# Mutating an antibody Fv against Cu-Zn superoxide dismutase

The surface this antibody covers on decapod Cu-Zn superoxide dismutase is made almost entirely of loops. Glycines leave stretches of backbone open to hydrogen bonding, and a few hydrophobic side chains sit among polar and acidic neighbors. All structures and binding effects described here are computed, and only experiments could confirm them.

Target sequence: MYAKCDLQPNVDVPESTVGGSIVISQLRGGKGPVYFDLKLSGFDVASTGRIHGFHVHERAVTDGSCGSTGGHFNPHGQTHGAQDASVRHVGDLGNIEVDENGNLDGHIVTDRLVAFSGPNNIISKAIVVHAGEDDLGLGGDSGSPATGNAGGRLACCNIHIKVVPYFRFKG

Starting Fv: VH: QVQLQESGPGLVKPSETLSLTCTVSGYSITKGYSWNWIRQPFGKGLEWMGYINYKGKIDFNPSLKNRVTISRDTSKNQFSLKLSSVTAADTAVYYCARAESPPKLVYWGQGTTVTVSS VL: DIQMTQSPSSLSASVGDRVTITCRASQDIEKLLNWYQQKPGKAPKLLIYYANHLQSGVPSRFSGSGSGTDYTFTISSLQPEDIATYFCQQSFEAPFTFGGGTKLEIK

The two are predicted to dock like this:
């Protein structure tokens, strides 16, 4: 099963040129890990550095504003954590690292908690790439268990399922 | 196995600087986690003093922040505590510990006793 | 600073008893509450994290519960080796404050 997220700059951050494509797959009939295949560009490394929080947010983008996506996708009411933590938001996918030119190509984020069905279903949610680095819940201030202190939102996209055409039979 | 071991002088004179080092084996202090100092006066409770995390970010207990310095030597895989202008109230067992997410102190050193006395 | 009020400060119980220790935080700590066991002359040992998650290798007679400001630690059937001082600790925000401790003795 496949999904896609066409990452676009946040309209609220006029200087952001961050964008790209994210192809998302889950194999083995929906029982295996979910893979995010990233092809991103447009990061201003001098301004925002190379390490950026990468999260699924609870709502879809409705107006090009990444603020409209709400907080991290958190269907189980837990605090923010690293991707491999026993306590985390479902949408907590850690950090990505771009090269010196602000590009990331061929990198795959793998996660075993997100899904394409059930309570952890990320279809119709948004991916948000943050301006700062996610502290993975270890920051030591009250912001850390809430958001990982990843900062503003550079770009976002809606996660759309890629469906196989089907034929409707009318009797 | 991850192990932490405190070292430093056991006796420090009043007004001087207490200096301790935690040597970490089995994990690189730059690869993850936060690296913490905790102290415990005899027969009393535990006090978190501060940390340095894997990226080098430092934070301190506000009650101690003008006296506390935390640093690291990544080539020796060590992190260190300095507490200036000590008094008898700083006599305690000092522990180093690794915090893991969600924040919890999983690996502790054995502790080292520091006595502040003339 | 978040104040942690732990009670009782000491208690005495018999082998096989159910033992309960409580901690109250001065504000909501969102289940970021740990429990440690400390035997004389030793460093604290983590037993429970995130209010109710058992640390690896810790016997199942230990458990935790709670949310918001009120948290409880339980030993379901006290064993002789459980003689220790127990501490709660909030890990929601620095400074990461500990409760005052509960000294547990066997009758």
């Amino acid at each position: 099963m496949y999904a896609k997220c066409d990452l676009q700059p946040n309209v609220d951050v006029p200087e952001s040129t961050v964008g790209g494509s994210i192809v998302i797959s889950q194999l083995r009939g929906g029982k295996g890990p979910v893979y995010f295949d990233l092809k991103l560009s447009g990061f201003d490394v001098a301004s925002t550095g190379r390490i950026h929080g990468f999260h699924v947010h609870e709502r879809a983008v409705t107006d090009g504003s990444c603020g409209s996506t709400g907080g991290h996708f958190n269907p189980h009411g837990q605090t923010h954590g690293a991707q491999d933590a026993s306590v985390r938001h479902v949408g907590d996918l850690g950090n990505i690292e771009v090269d010196e030119n602000g590009n990331l190509d061929g990198h795959i984020v793998t996660d075993r908690l997100v899904a394409f069905s059930g309570p952890n279903n990320i279809i119709s949610k948004a991916i948000v790439v943050h301006a700062g680095e996610d502290d993975l819940g270890l920051g030591g201030d009250s912001g850390s268990p809430a958001t990982g202190n990843a900062g503003g939102r550079l770009a976002c996209c809606n996660i759309h399922i890629k469906v196989v055409p089907y034929f409707r039979f009318k009797g | 196995q991850v192990q932490l071991q405190e070292s430093g002088p056991g006796l420090v004179k009043p007004s001087e600087t207490l200096s301790l080092t935690c040597t970490v084996s089995g994990y690189s202090i730059t690869k993850g986690y936060s690296w913490n100092w905790i102290r415990q006066p005899f027969g009393k409770g535990l006090e978190w003093m501060g940390y340095i995390n894997y990226k080098g970010k430092i934070d301190f207990n506000p009650s101690l922040k003008n006296r506390v310095t935390i640093s690291r030597d990544t080539s020796k895989n060590q992190f260190s505590l300095k507490l200036s202008s000590v008094t008898a109230a700083d006599t305690a067992v000092y522990y180093c510990a690794r915090a893991e997410s969600p924040p919890k102190l999983v690996y502790w050193g054995q502790g080292t006793t520091v006595t502040v006395s003339s | 600073d978040i104040q942690m009020t732990q009670s009782p400060s000491s208690l005495s119980a018999s082998v096989g008893d159910r033992v309960t220790i409580t901690c109250r935080a001065s504000q909501d700590i969102e289940k970021l509450l740990n429990w440690y066991q400390q035997k004389p002359g030793k460093a604290p040992k983590l037993l429970i994290y995130y209010a109710n998650h058992l640390q690896s290798g810790v016997p199942s007679r230990f458990s935790g519960s709670g949310s918001g400001t009120d948290y409880t630690f339980t030993i379901s059937s006290l064993q002789p080796e459980d003689i220790a001082t127990y501490f709660c600790q909030q890990s929601f925000e620095a400074p990461f404050t500990f409760g005052g401790g509960t000294k547990l003795e066997i009758k």

HC and LC mark the antibody's heavy and light chains, numbered sequentially along each sequence rather than by an antibody convention. The site spans target G77 to V87 and E133 to N149. Each mutant is made from the best design so far and compared with it.

1. HC Y51L is strongly disfavored by the calculation. In CDR-H2, the tyrosine hydrogen-bonds to the backbone of target G139, whereas the leucine mutant cannot be placed reliably on the target. Leucine is shorter and has no hydroxyl, so the loss of both reach and a polar anchor is a likely cause. Tyrosine stays.

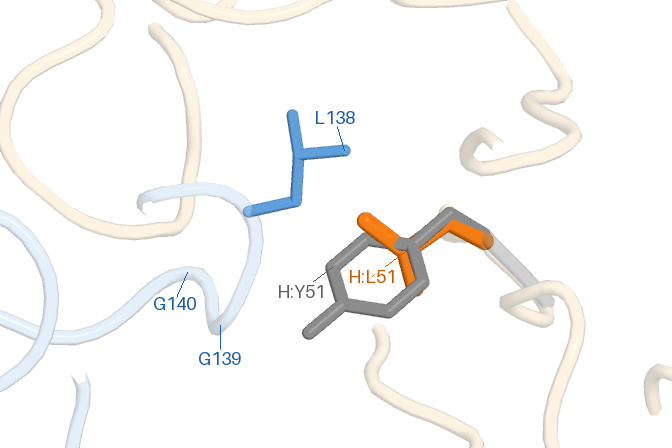
HC Y51L beside target L138, G139 and G140, with the old side chain in gray, the new one in orange and target residues in blue. Only one of the repeated predictions is pictured each time, with dashes for its possible hydrogen bonds; the text follows the consensus of the predictions, so the two can differ.

2. HC P102L is expected to reduce affinity sharply. This CDR-H3 proline rests against target V87, and with leucine no dependable binding arrangement emerges. Both side chains are nonpolar, but proline is compact and restricts the backbone, which suggests that loop shape matters as well as hydrophobic contact. The mutation is dropped.

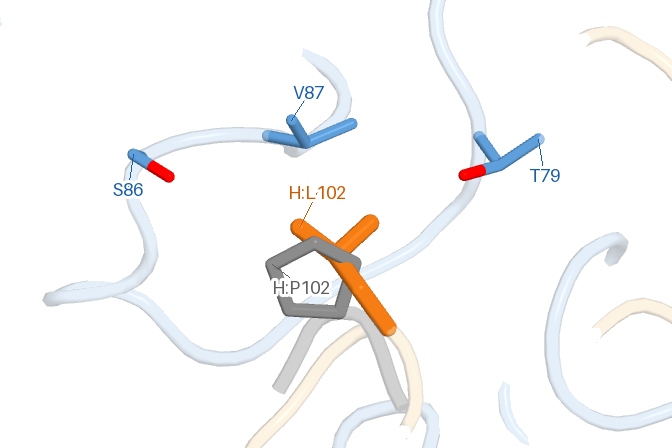
HC P102L, superimposed on the earlier design's pose, with target T79, S86 and V87.

3. With HC E100A, predicted affinity decreases greatly. The CDR-H3 glutamate only grazes target L138, yet trimming it to alanine leaves the whole complex uncertain. So faint a contact does not explain the loss; the glutamate may instead support the conformation of its own loop.

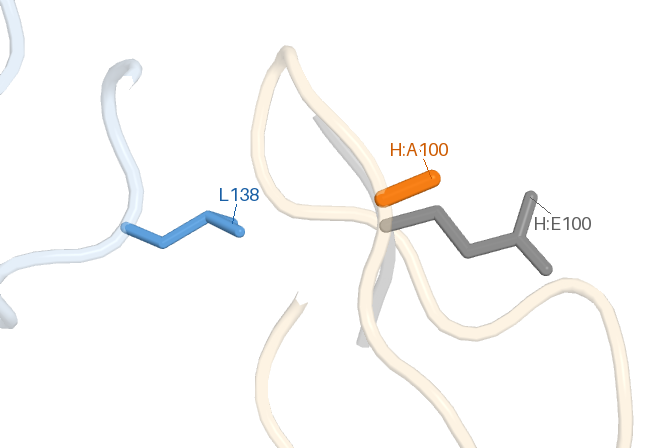
HC E100A next to target L138.

4. HC E100L, at the same position, is also heavily disfavored. Leucine could in principle pair with target L138, but the mutant has no well-defined bound structure. Since neither a small nor a large nonpolar residue substitutes, the charge or polarity of glutamate may be what counts. HC E100 is retained.

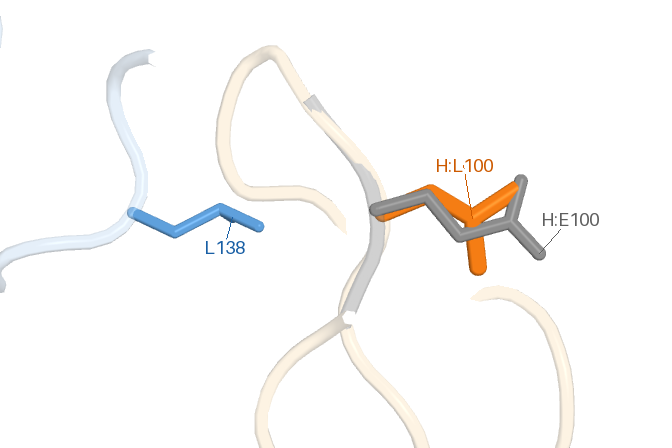
HC E100L next to target L138.

5. LC E30K is favored by the calculation and gives the best design so far. This CDR-L1 position just brushes target T79 before and after the mutation, so its own contacts do not account for the gain. Elsewhere, HC Y54 now lies against target L136. Reversing the charge might suit a site with several acidic residues, although the lysine forms no salt bridge with the target.

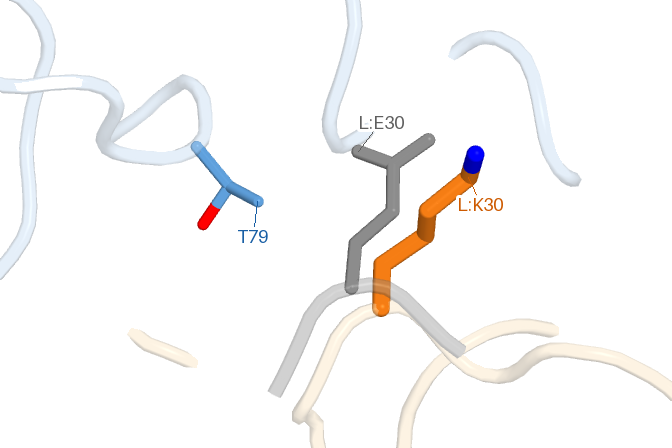
LC E30K near target T79.

6. LC F92V lowers predicted affinity relative to the design carrying LC E30K. In CDR-L3, the phenylalanine covers target S142 and P145, while valine only skims these residues and target D141. HC Y54 also loses its contact with target L136. New packing of HC S101 against target L138 and LC E93 against target S142 apparently fails to compensate. Valine is probably too small for this patch, and phenylalanine stays.

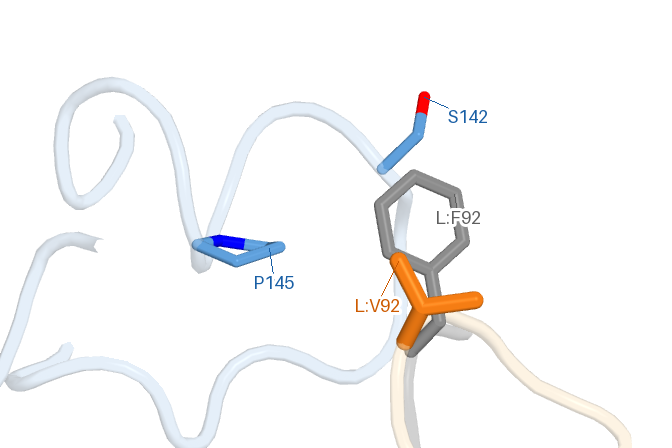
LC F92V with target S142 and P145.

7. LC E93S leaves predicted affinity essentially unchanged. The CDR-L3 glutamate lies against target D141, and serine makes only glancing contact with target G140, D141 and S142. One reading is that packing between two acidic residues is worth little, so giving it up costs little. The mutation is not carried forward.

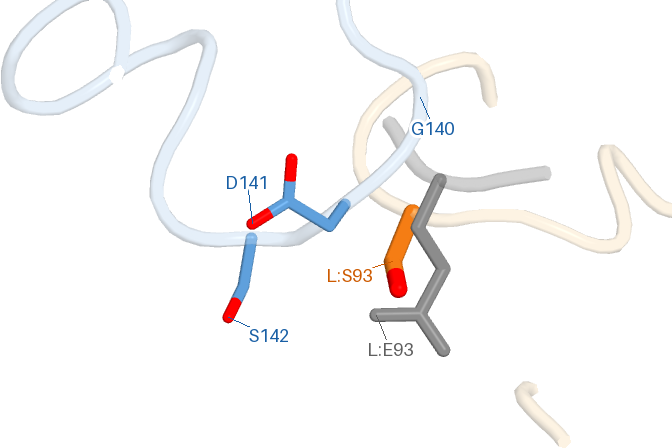
LC E93S with target G140, D141 and S142.

8. LC Y50L brings a large decrease in predicted affinity. The CDR-L2 tyrosine sits against target V87, but with leucine the antibody's placement becomes unreliable. A broad, flat ring may fit this surface in a way that a branched aliphatic side chain cannot. Tyrosine is kept.

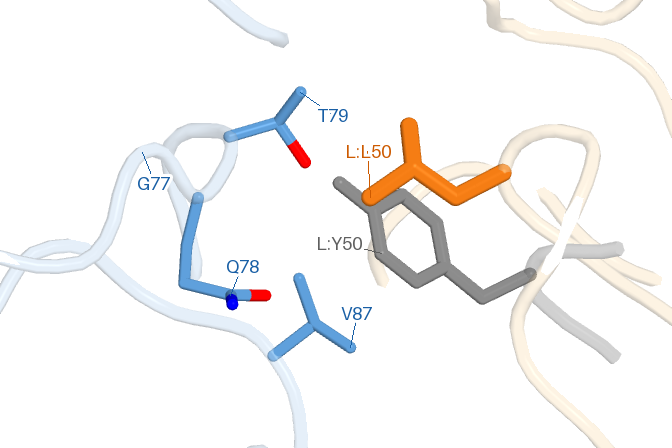
LC Y50L with target G77, Q78, T79 and V87.

9. LC E93P is disfavored by the calculation. Proline gives up the glutamate's packing against target D141 and scarcely reaches target G140. HC S101 gains contact with target L138, while HC Y54 loses target L136. Because serine sheds the same packing at position 93 without a penalty, the likelier problem is proline's constraint on the CDR-L3 backbone. Glutamate remains.

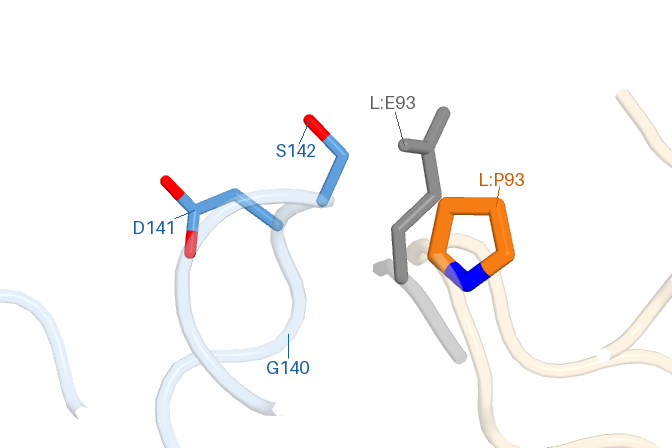
LC E93P with target G140, D141 and S142.

10. HC S101L is expected to reduce affinity substantially. The CDR-H3 serine hydrogen-bonds to the backbone of target L136, and the leucine mutant yields no trustworthy complex. A small polar residue can approach a backbone closely, whereas leucine lacks the hydroxyl and may crowd the target loop. Serine stays.

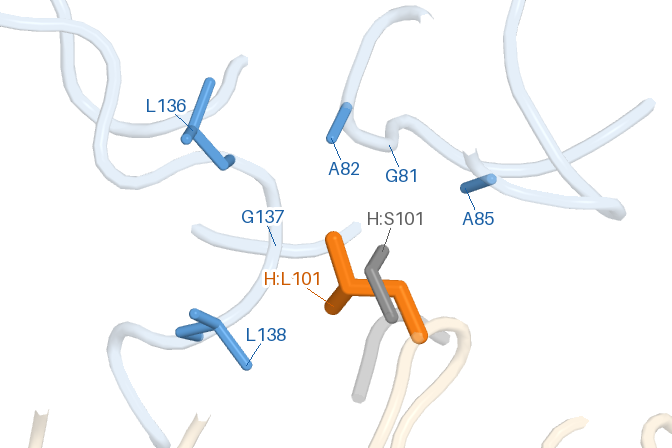
HC S101L among target G81, A82, A85, L136, G137 and L138.

11. The calculation strongly disfavors HC P103L. This proline contacts target L138, and its replacement leaves the binding mode unresolved. As at neighboring HC P102, the ring plausibly holds CDR-H3 in shape while supplying a compact nonpolar surface. Both prolines are retained.

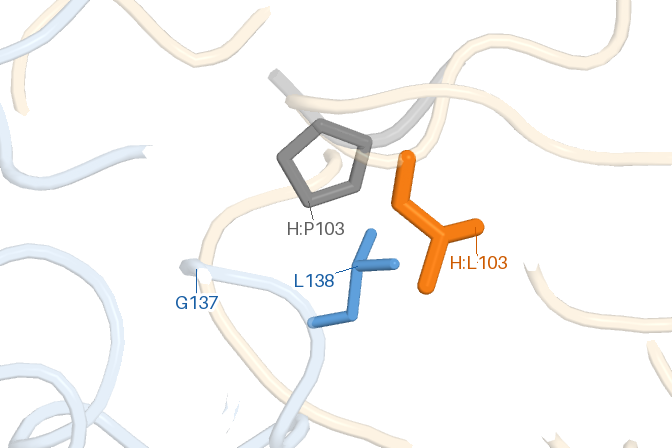
HC P103L, superimposed on the earlier design's pose, with target G137 and L138.

12. For LC L32F, predicted affinity falls steeply. The CDR-L1 leucine meets target P145, which lies in a helical segment, and the phenylalanine mutant finds no convincing fit. The position remains hydrophobic, so the larger, more rigid ring is the probable obstacle. Leucine is kept.

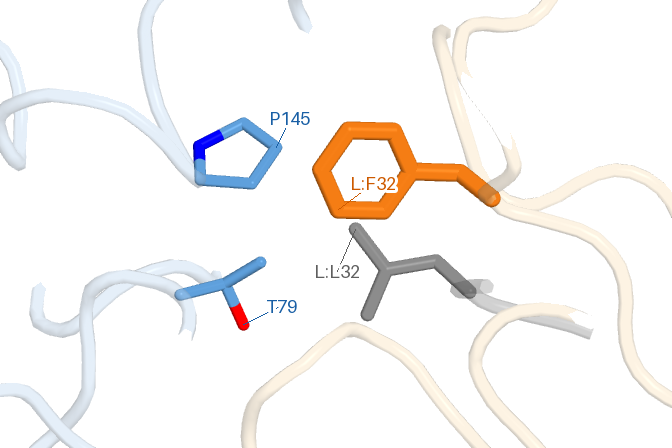
LC L32F with target T79 and P145.

13. LC A94T is expected to enhance affinity and joins LC E30K in the best design so far. The CDR-L3 alanine nestles against target G140, and their backbones share a hydrogen bond. Threonine preserves both interactions and adds a side-chain hydrogen bond to the backbone of that glycine. HC S101 also gains packing against target L138. The benefit probably comes from placing a hydroxyl beside accessible backbone without disturbing the existing fit.

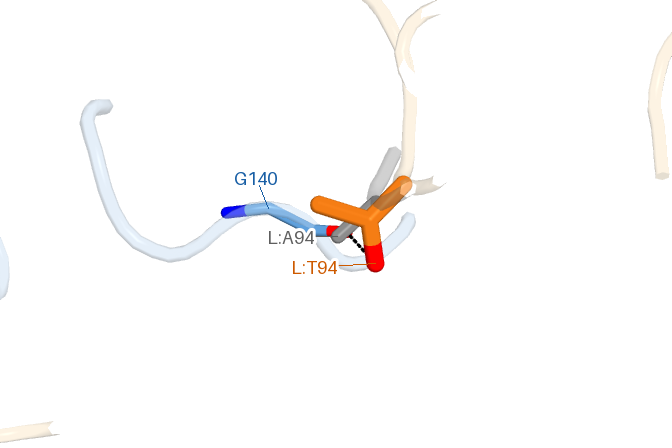
LC A94T beside target G140.

14. With HC Y54L, predicted affinity increases, and the mutation is kept. In the preceding design, this CDR-H2 tyrosine hydrogen-bonds to target E133. Leucine instead settles against target D135, L136 and L138. Its neighbors also gain hydrogen bonds to the target backbone: HC Y51 to G140, HC N53 to L138 and HC K55 to E133. Leucine seems to complement the target's leucines and let CDR-H2 sit more snugly, outweighing the lost polar contact.

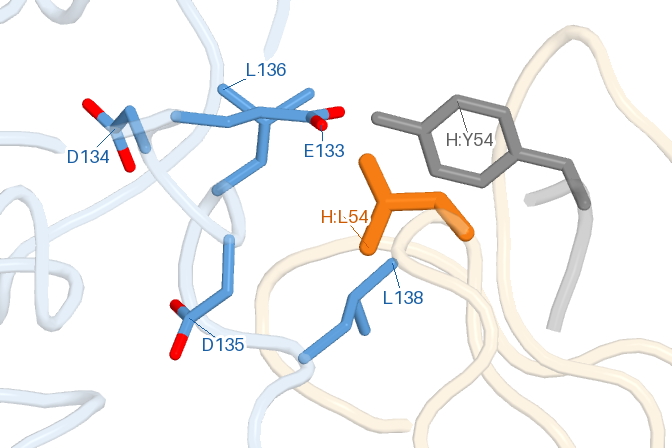
HC Y54L with target E133, D134, D135, L136 and L138.

The best design overall combines LC E30K, LC A94T and HC Y54L. The calculation strongly favors it over the starting Fv, and its interface is modelled with confidence.

Final Fv: VH: QVQLQESGPGLVKPSETLSLTCTVSGYSITKGYSWNWIRQPFGKGLEWMGYINLKGKIDFNPSLKNRVTISRDTSKNQFSLKLSSVTAADTAVYYCARAESPPKLVYWGQGTTVTVSS VL: DIQMTQSPSSLSASVGDRVTITCRASQDIKKLLNWYQQKPGKAPKLLIYYANHLQSGVPSRFSGSGSGTDYTFTISSLQPEDIATYFCQQSFETPFTFGGGTKLEIK

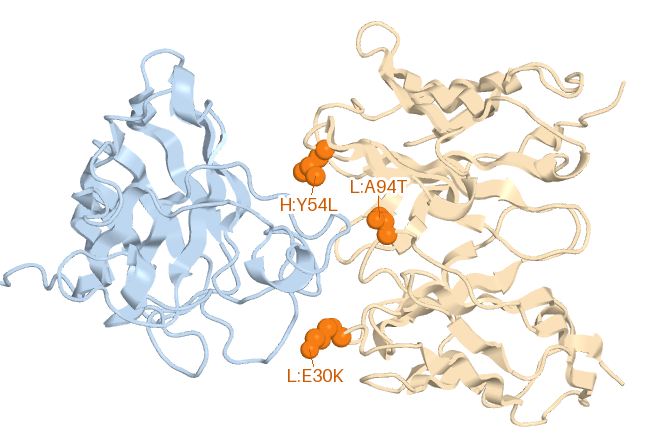
The whole final complex, with the target in pale blue, the antibody in pale orange and the side chains of LC K30, LC T94 and HC L54 as orange spheres.

Against this target, the predictions favor a binder that hydrogen-bonds to the loop backbone from target E133 to G140. HC Y51, N53, K55, K57 and S101 and LC T94 do this in the final model, although HC N53, K55 and K57 are untested by mutation. The preferred side chains at the tested positions all bear a hydroxyl: a long aromatic one at HC 51, and short ones at HC 101 and LC 94.

Around these bonds, the predictions favor nonpolar contacts of the appropriate size and shape. Target L136 and L138 suit leucine at HC 54, with HC P103 also meeting L138. Target V87 suits HC P102 and the ring of LC Y50, while target P145 suits leucine at LC 32 and phenylalanine at LC 92. Among positions with little direct contact, lysine is preferred at LC 30 and glutamate at HC 100.

The changes to avoid are those the calculation penalizes: leucine anywhere from HC 100 to 103, alanine at HC 100, aliphatic replacements for the rings at HC 51, LC 50 and LC 92, a bulky ring at LC 32, and proline at LC 93, where serine is tolerated.